# Nanobody swaps against a bacterial glycoside hydrolase family 57 protein

Target, a glycoside hydrolase family 57 N-terminal domain-containing protein (possibly just one domain of it): MGFIKIKLKKRKDIVKFNFLYSLHQHLGWPRSDKYNPEQIYIYTTDDLFDINKKVLFRIKNWVSFDII

Starting nanobody: QVQLVETGGGLVQPGGSLRLSCAASGFTGRVLAMGWARQVPGKGLEWVSYIASDGYIDYQDSVKGRFTISRDNAKSTVYLQMNSLKPEDTAVYYCATMEQDEDTGEVRNSWGQGTQVTVSS

Computed backbone of the complex, before any changes:
Amino acid sequence: MGFIKIKLKKRKDIVKFNFLYSLHQHLGWPRSDKYNPEQIYIYTTDDLFDINKKVLFRIKNWVSFDII
Amino acid sequence: QVQLVETGGGLVQPGGSLRLSCAASGFTGRVLAMGWARQVPGKGLEWVSYIASDGYIDYQDSVKGRFTISRDNAKSTVYLQMNSLKPEDTAVYYCATMEQDEDTGEVRNSWGQGTQVTVSS
Repeated sequence: MGFIKIKLKKRKDIVKFNFLYSLHQHLGWPRSDKYNPEQIYIYTTDDLFDINKKVLFRIKNWVSFDII
Repeated sequence: QVQLVETGGGLVQPGGSLRLSCAASGFTGRVLAMGWARQVPGKGLEWVSYIASDGYIDYQDSVKGRFTISRDNAKSTVYLQMNSLKPEDTAVYYCATMEQDEDTGEVRNSWGQGTQVTVSS
């Protein structure tokens, strides 16, 4: 179990990102930081890391963020 | 445990209208958003619209000007008014919600079971 960290460019995109990510059920568990909610940690299993990266790359078509 | 019940689907002719409803209950965290996604035959799920807790609304480009999302906070219900329906709007429409745990900051998503919308002559 590990995580992928992303940082959204716009705080207003937090809801949009989470909504788009949730369309891909069972990929992981996104958690926003309580005080820096634009920083999102996606917890997932090792076998799902490559799928998660592909999904995140597609989401970049609608939401601006960095994978850190 | 959040429960979401979608209603209002059905068969309609092109150019027609439908109004979807999603009744939600069982929230344990802060509600961040409610919205809709759809499963188009032969394609993956795609987002349709959402309304955030602060009132911000967004739509996918393909439905802008035809669909209107609204919310009744007193009843924990979200609606999708679908006008000028086209055959390509045929899909199973899912209600979705987002909550944030007030102690941990964890974001949780919940989904309904879906309601079929068919646009055909």

The site comprises the target's helical residues K12, I14, V15, K16, N18, F19, L20, S22, L23 and W62, plus R31 on a strand. Every complex here is modelled, so structures and binding outcomes are predictions, not measurements.

Nanobody numbering is sequential, and residues belong to the nanobody unless labelled as the target's. Each trial modifies the template, meaning the best design so far. The first template is the starting design, which has no reliable binding pose.

## Trial 1: G105A/E106D

The predicted verdict on G105A/E106D is neutral for binding. These CDR3 swaps add a methyl group and shorten an acidic side chain. Neither version docks convincingly, and the template stays.

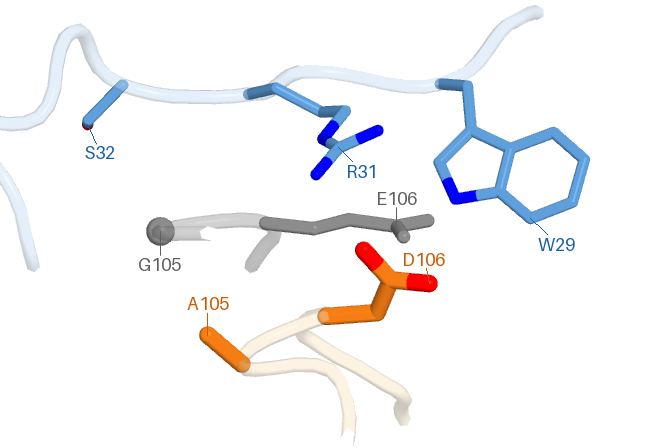
G105A/E106D near target W29, R31 and S32, with old side chains gray, new ones orange and target residues blue. In every panel, a dashed line is a polar contact in that particular model; the text goes by what most predictions agree on, which may be fewer bonds.

## Trial 2: G35R/G105A

The G35R/G105A variant is predicted to bind less strongly and is dropped. G105A was tolerated in trial 1, so suspicion falls on the bulky, charged arginine in CDR1, though there is no dependable pose to check.

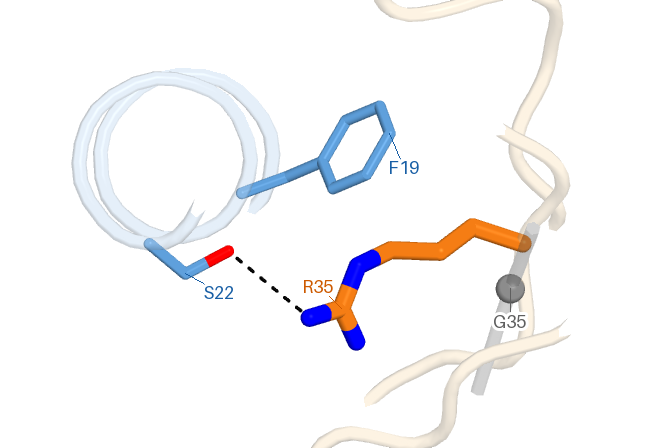
G35R with target F19 and S22.

## Trial 3: Y50P/Q100G

For Y50P/Q100G, predicted affinity is lower than the template's. CDR2 trades an aromatic ring for a backbone-constraining proline, while CDR3 gains a flexible glycine. With docking unresolved, neither can be singled out.

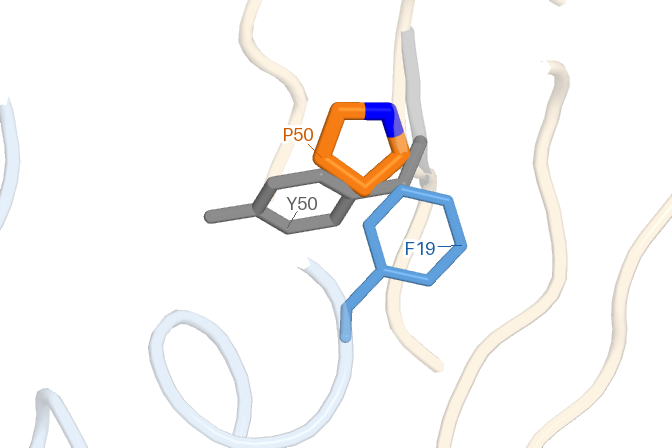
Y50P beside target F19, with the old binder laid onto the new pose.

## Trial 4: L32F/E106D

Once L32F/E106D is introduced, the modelled interaction is essentially unaltered. A larger hydrophobe in CDR1 and a shorter acid in CDR3 still leave the pose uncertain, so neither is kept.

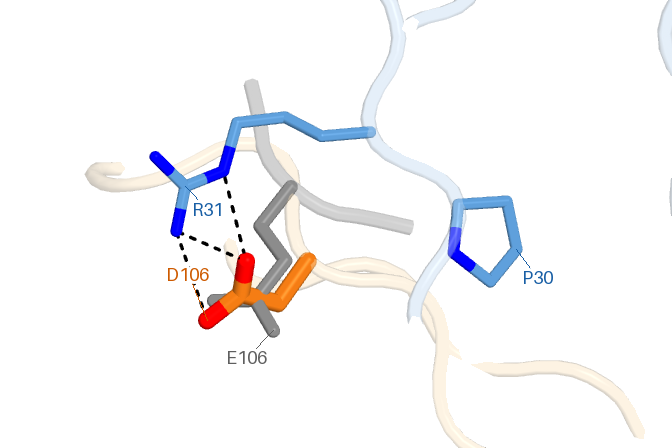
E106D with target P30 and R31.

## Trial 5: G35D/Y50I

With G35D/Y50I, the complex is predicted to be weaker. Both positions have now appeared in two unfavorable pairs. They may prefer their original glycine and tyrosine, but no trustworthy contacts show why.

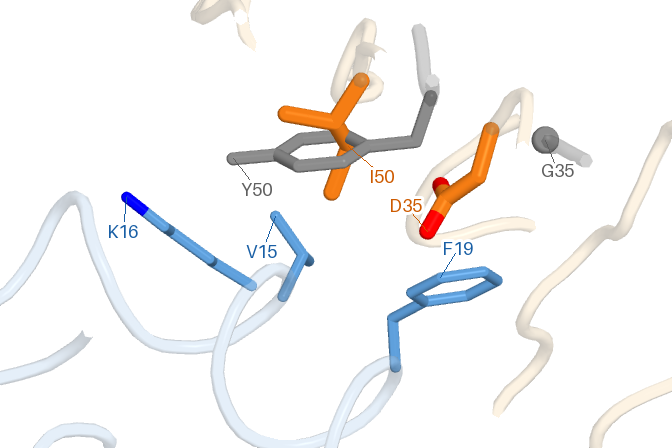
G35D/Y50I with target V15, K16 and F19.

## Trial 6: Y50D/D58N

Y50D/D58N decreases computed affinity relative to the template. The pair removes a CDR2 ring and effectively moves a negative charge from 58 to 50. The pose remains unsettled, but every variant lacking Y50 has fared worse.

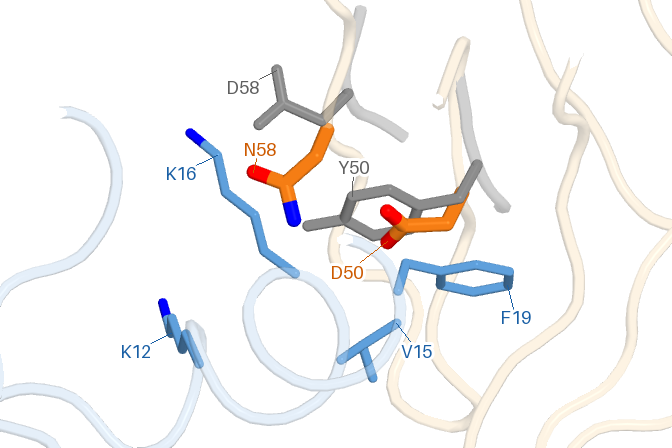
Y50D/D58N with target K12, V15, K16 and F19.

## Trial 7: L32A/A96G

L32A/A96G comes out neutral for predicted binding. Both swaps trim side chains, in CDR1 and CDR3 respectively. Without a defined interface, this says little about either position, and the template stays.

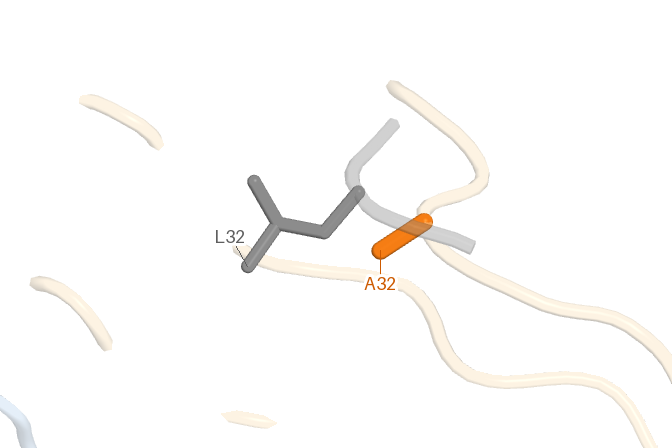
L32A, with no target residue close enough to draw.

## Trial 8: G105S/N109R

The G105S/N109R variant is expected to bind about as strongly as the template. Adding a hydroxyl and a positive charge to CDR3 yields no credible pose, and the starting design remains in place.

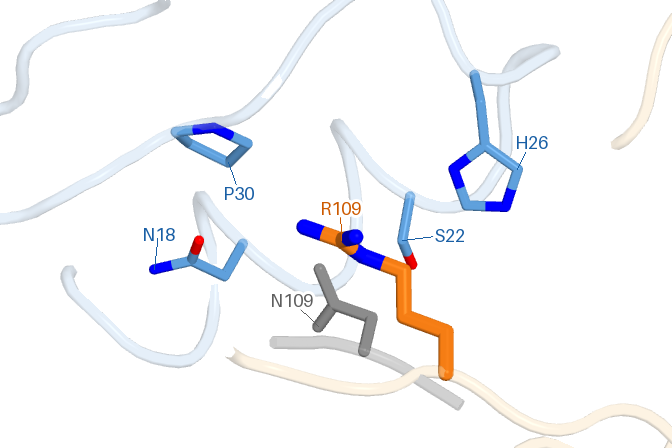
N109R with target N18, S22, H26 and P30.

## Trial 9: Y56D/E106R

For Y56D/E106R, predicted affinity is higher, and the pair becomes the template. A defined pose finally appears, although these residues' contacts do not explain it. D56 in CDR2 has no consistent partner, and R106 in CDR3 sits near target R31, a like charge that would ordinarily repel it.

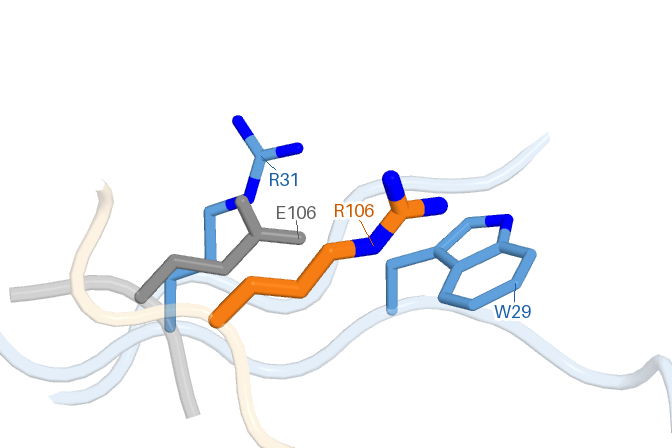
E106R with target W29 and R31.

## Trial 10: A33F/R106I

Once A33F/R106I is introduced, the modelled interaction weakens and the pose becomes unreliable again. A33 in CDR1 only grazed target V15, and a rigid ring may not fit there. Alternatively, R106 may be useful despite its charge. The template keeps both residues.

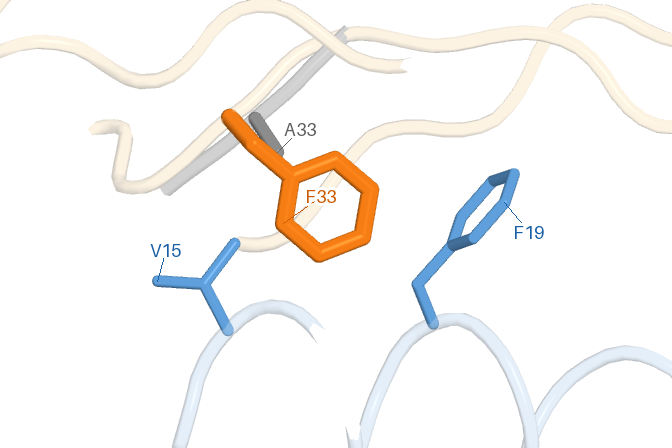
A33F with target V15 and F19.

## Trial 11: V107L/N109P

With V107L/N109P, the predicted complex is tighter, and both CDR3 swaps carry forward. Valine only brushed target N18, whereas the longer leucine rests against it. Proline gives up N109's hydrogen bond to target S22 but still lies against that residue. Elsewhere, L32 gains contact with target V15.

Better nonpolar fit, perhaps with a stiffer loop, plausibly outweighs the lost bond.

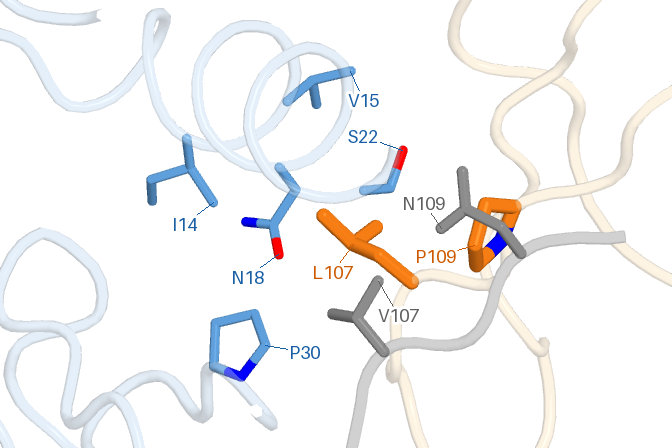
V107L/N109P with target I14, V15, N18, S22 and P30.

## Trial 12: D58E/L107S

D58E/L107S lowers expected affinity, so the template stays. D58 leaned on target K16 and formed a salt bridge with it, while the longer glutamate lies against target W62 instead. Serine at 107 scarcely reaches target N18.

A33 and W47 gain contact with target F19, and W47 hydrogen-bonds to the backbone of target L20, but this apparently cannot offset the losses.

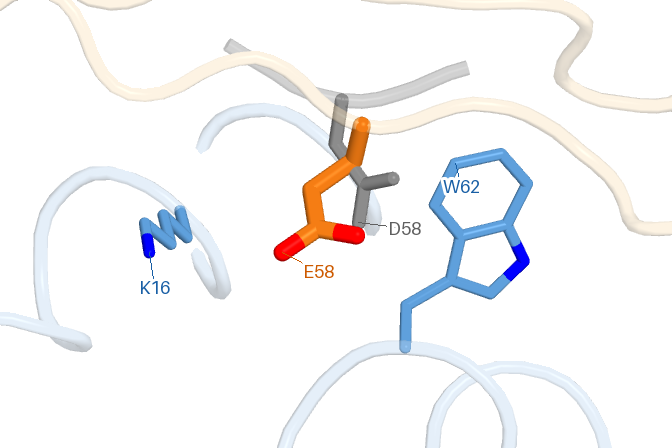
D58E with target K16 and W62.

## Trial 13: A33L/A52E

A33L/A52E is predicted to stabilize binding and becomes the template. Leucine extends alanine's glancing contact into proper packing against target V15 and F19, a natural hydrophobic match. E52 in CDR2 lightly touches target K12 and V15, where alanine had no lasting contact.

The surroundings shift too. D56 forms a salt bridge with target K12, Y50 hydrogen-bonds to target K16, and W47 moves from target L23 to F19. Q60 leaves target W62, and D58 loses its packing against target K16 while keeping the salt bridge. Either swap could drive the gain.

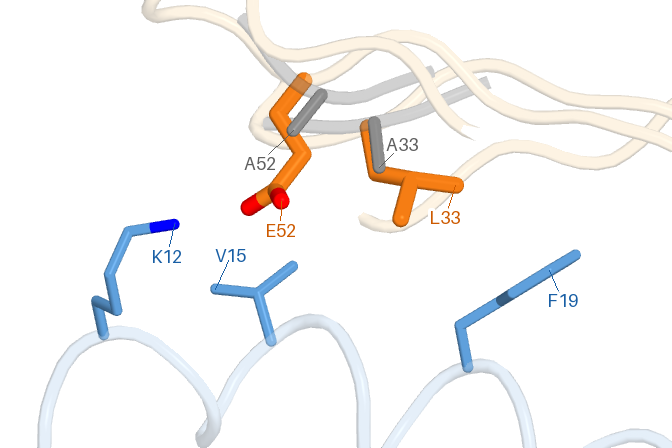
A33L/A52E with target K12, V15 and F19.

## Trial 14: E52D/A96V

The E52D/A96V variant is predicted to bind less strongly and is discarded. Valine in CDR3 presses more fully against target F19 than alanine did, but the shorter acid loses touch with target K12 and V15. Y50's hydrogen bond to target K16 also disappears. Lost reach at 52 or crowding at 96 could be responsible.

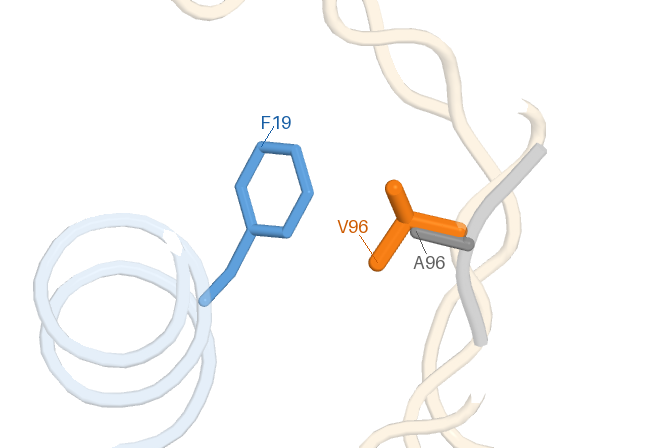
A96V with target F19.

## Trial 15: L33V/L107F

For L33V/L107F, computed affinity is lower, leaving the template unchanged. Valine keeps target F19 but no longer spans to target V15. Phenylalanine adds target I14 to leucine's contacts with target V15 and N18.

A37 and W111 pick up target L23 and Q25 respectively, while W47 loses target F19 and R106 stops resting on target R31. The new peripheral contacts seem a poor trade for central ones.

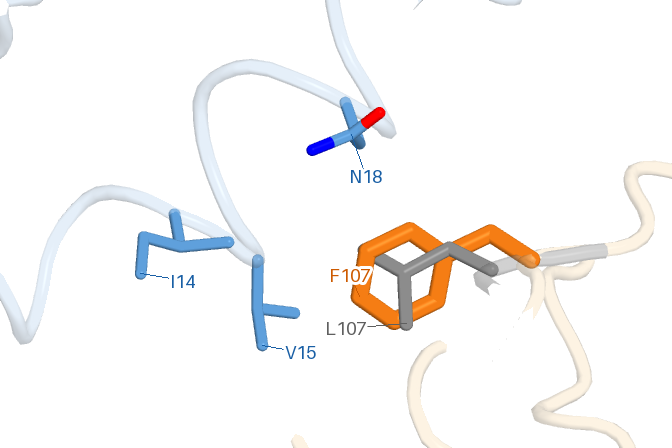
L107F with target I14, V15 and N18.

## Trial 16: E52Y/M98N

Once E52Y/M98N is introduced, the predicted interaction weakens sharply, and the pair is rejected. No reliable pose survives. M98 in CDR3 covered target V15, N18 and F19, a largely nonpolar patch that a short, polar asparagine should suit poorly. Replacing the acid near target K12 with a bulky ring may also contribute.

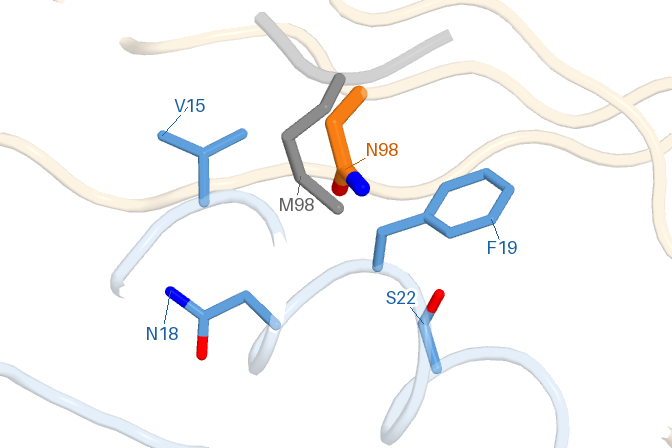
M98N with target V15, N18, F19 and S22.

## Trial 17: E52A/D58S

With E52A/D58S, the modelled complex is much weaker, so the template stays. Neither new residue holds a target contact. The salt bridge from 58 to target K16 is gone, as is the one from the unchanged D56 to target K12. Removing two acids together appears to undo CDR2's grip on these lysines.

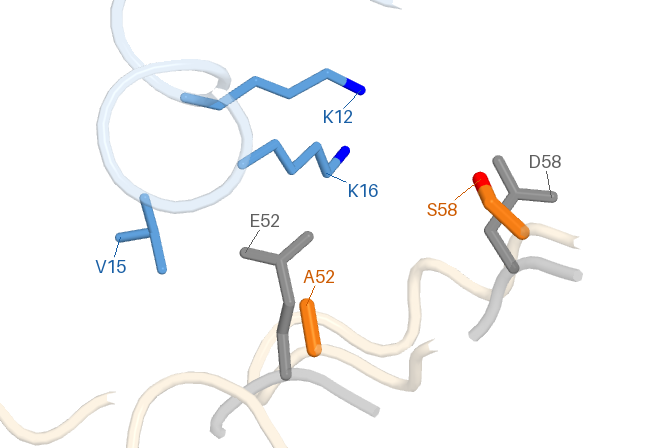
E52A/D58S with target K12, V15 and K16.

## Trial 18: M98I/R108E

M98I/R108E increases predicted affinity relative to the template, and both swaps are kept. Isoleucine covers target V15, N18 and F19 just as methionine did, and neither residue at 108 engages the target consistently.

The contacts therefore leave the gain unexplained. A less flexible hydrophobe could help, as could extra negative charge facing a lysine-rich target.

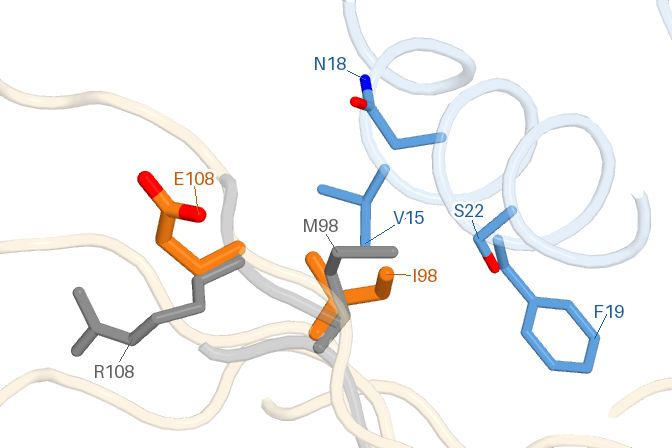
M98I/R108E with target V15, N18, F19 and S22.

## The final design and what this target wants

The best design overall comes from trial 18: QVQLVETGGGLVQPGGSLRLSCAASGFTGRVLLMGWARQVPGKGLEWVSYIESDGDIDYQDSVKGRFTISRDNAKSTVYLQMNSLKPEDTAVYYCATIEQDEDTGRLEPSWGQGTQVTVSS

It carries A33L/A52E/Y56D/M98I/E106R/V107L/R108E/N109P, has a confidently modelled interface, and is predicted to bind far better than the start.

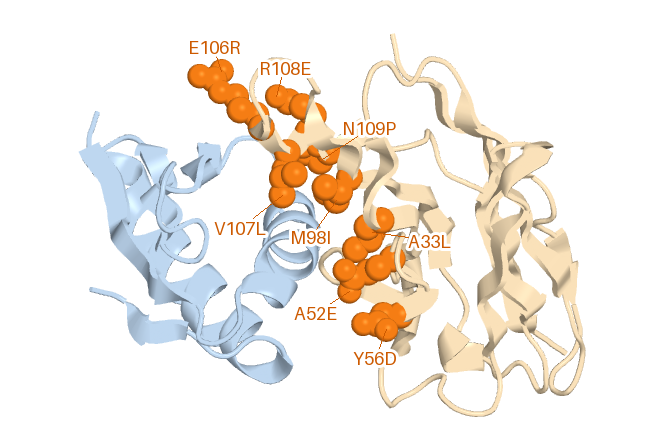
The final complex, with the target pale blue, the binder pale orange and side chains that differ from the start as orange spheres.

The predictions favor a hydrophobic center around target V15 and F19. L33 and I98 cover both, L32 and L107 meet target V15, and W47, Y50 and the small A96 meet target F19. L107 also reaches target I14 and N18. The framework extends this surface, with W47 against target L20 and W62, L45 and W111 against target L23, and W111 joining P109 at target S22.

Beside that center, the models favor an acidic CDR2. D54 and D56 pair with target K12, D58 pairs with target K16, and Y50 hydrogen-bonds to that same lysine. Glutamate is the preferred residue tried at 52, despite its slight contact. R106 rests on target R31 in spite of the shared charge, so its value is less certain.

The predictions argue against charge at 35, replacing Y50, altering the acids at 52 and 58, a polar residue at 98, or making the leucines at 33 and 107 smaller or aromatic. All swaps came in pairs, so these warnings are inferences. Overall, the predictions favor medium-sized aliphatic side chains on the target's nonpolar patch, flanked by acids that reach its lysines.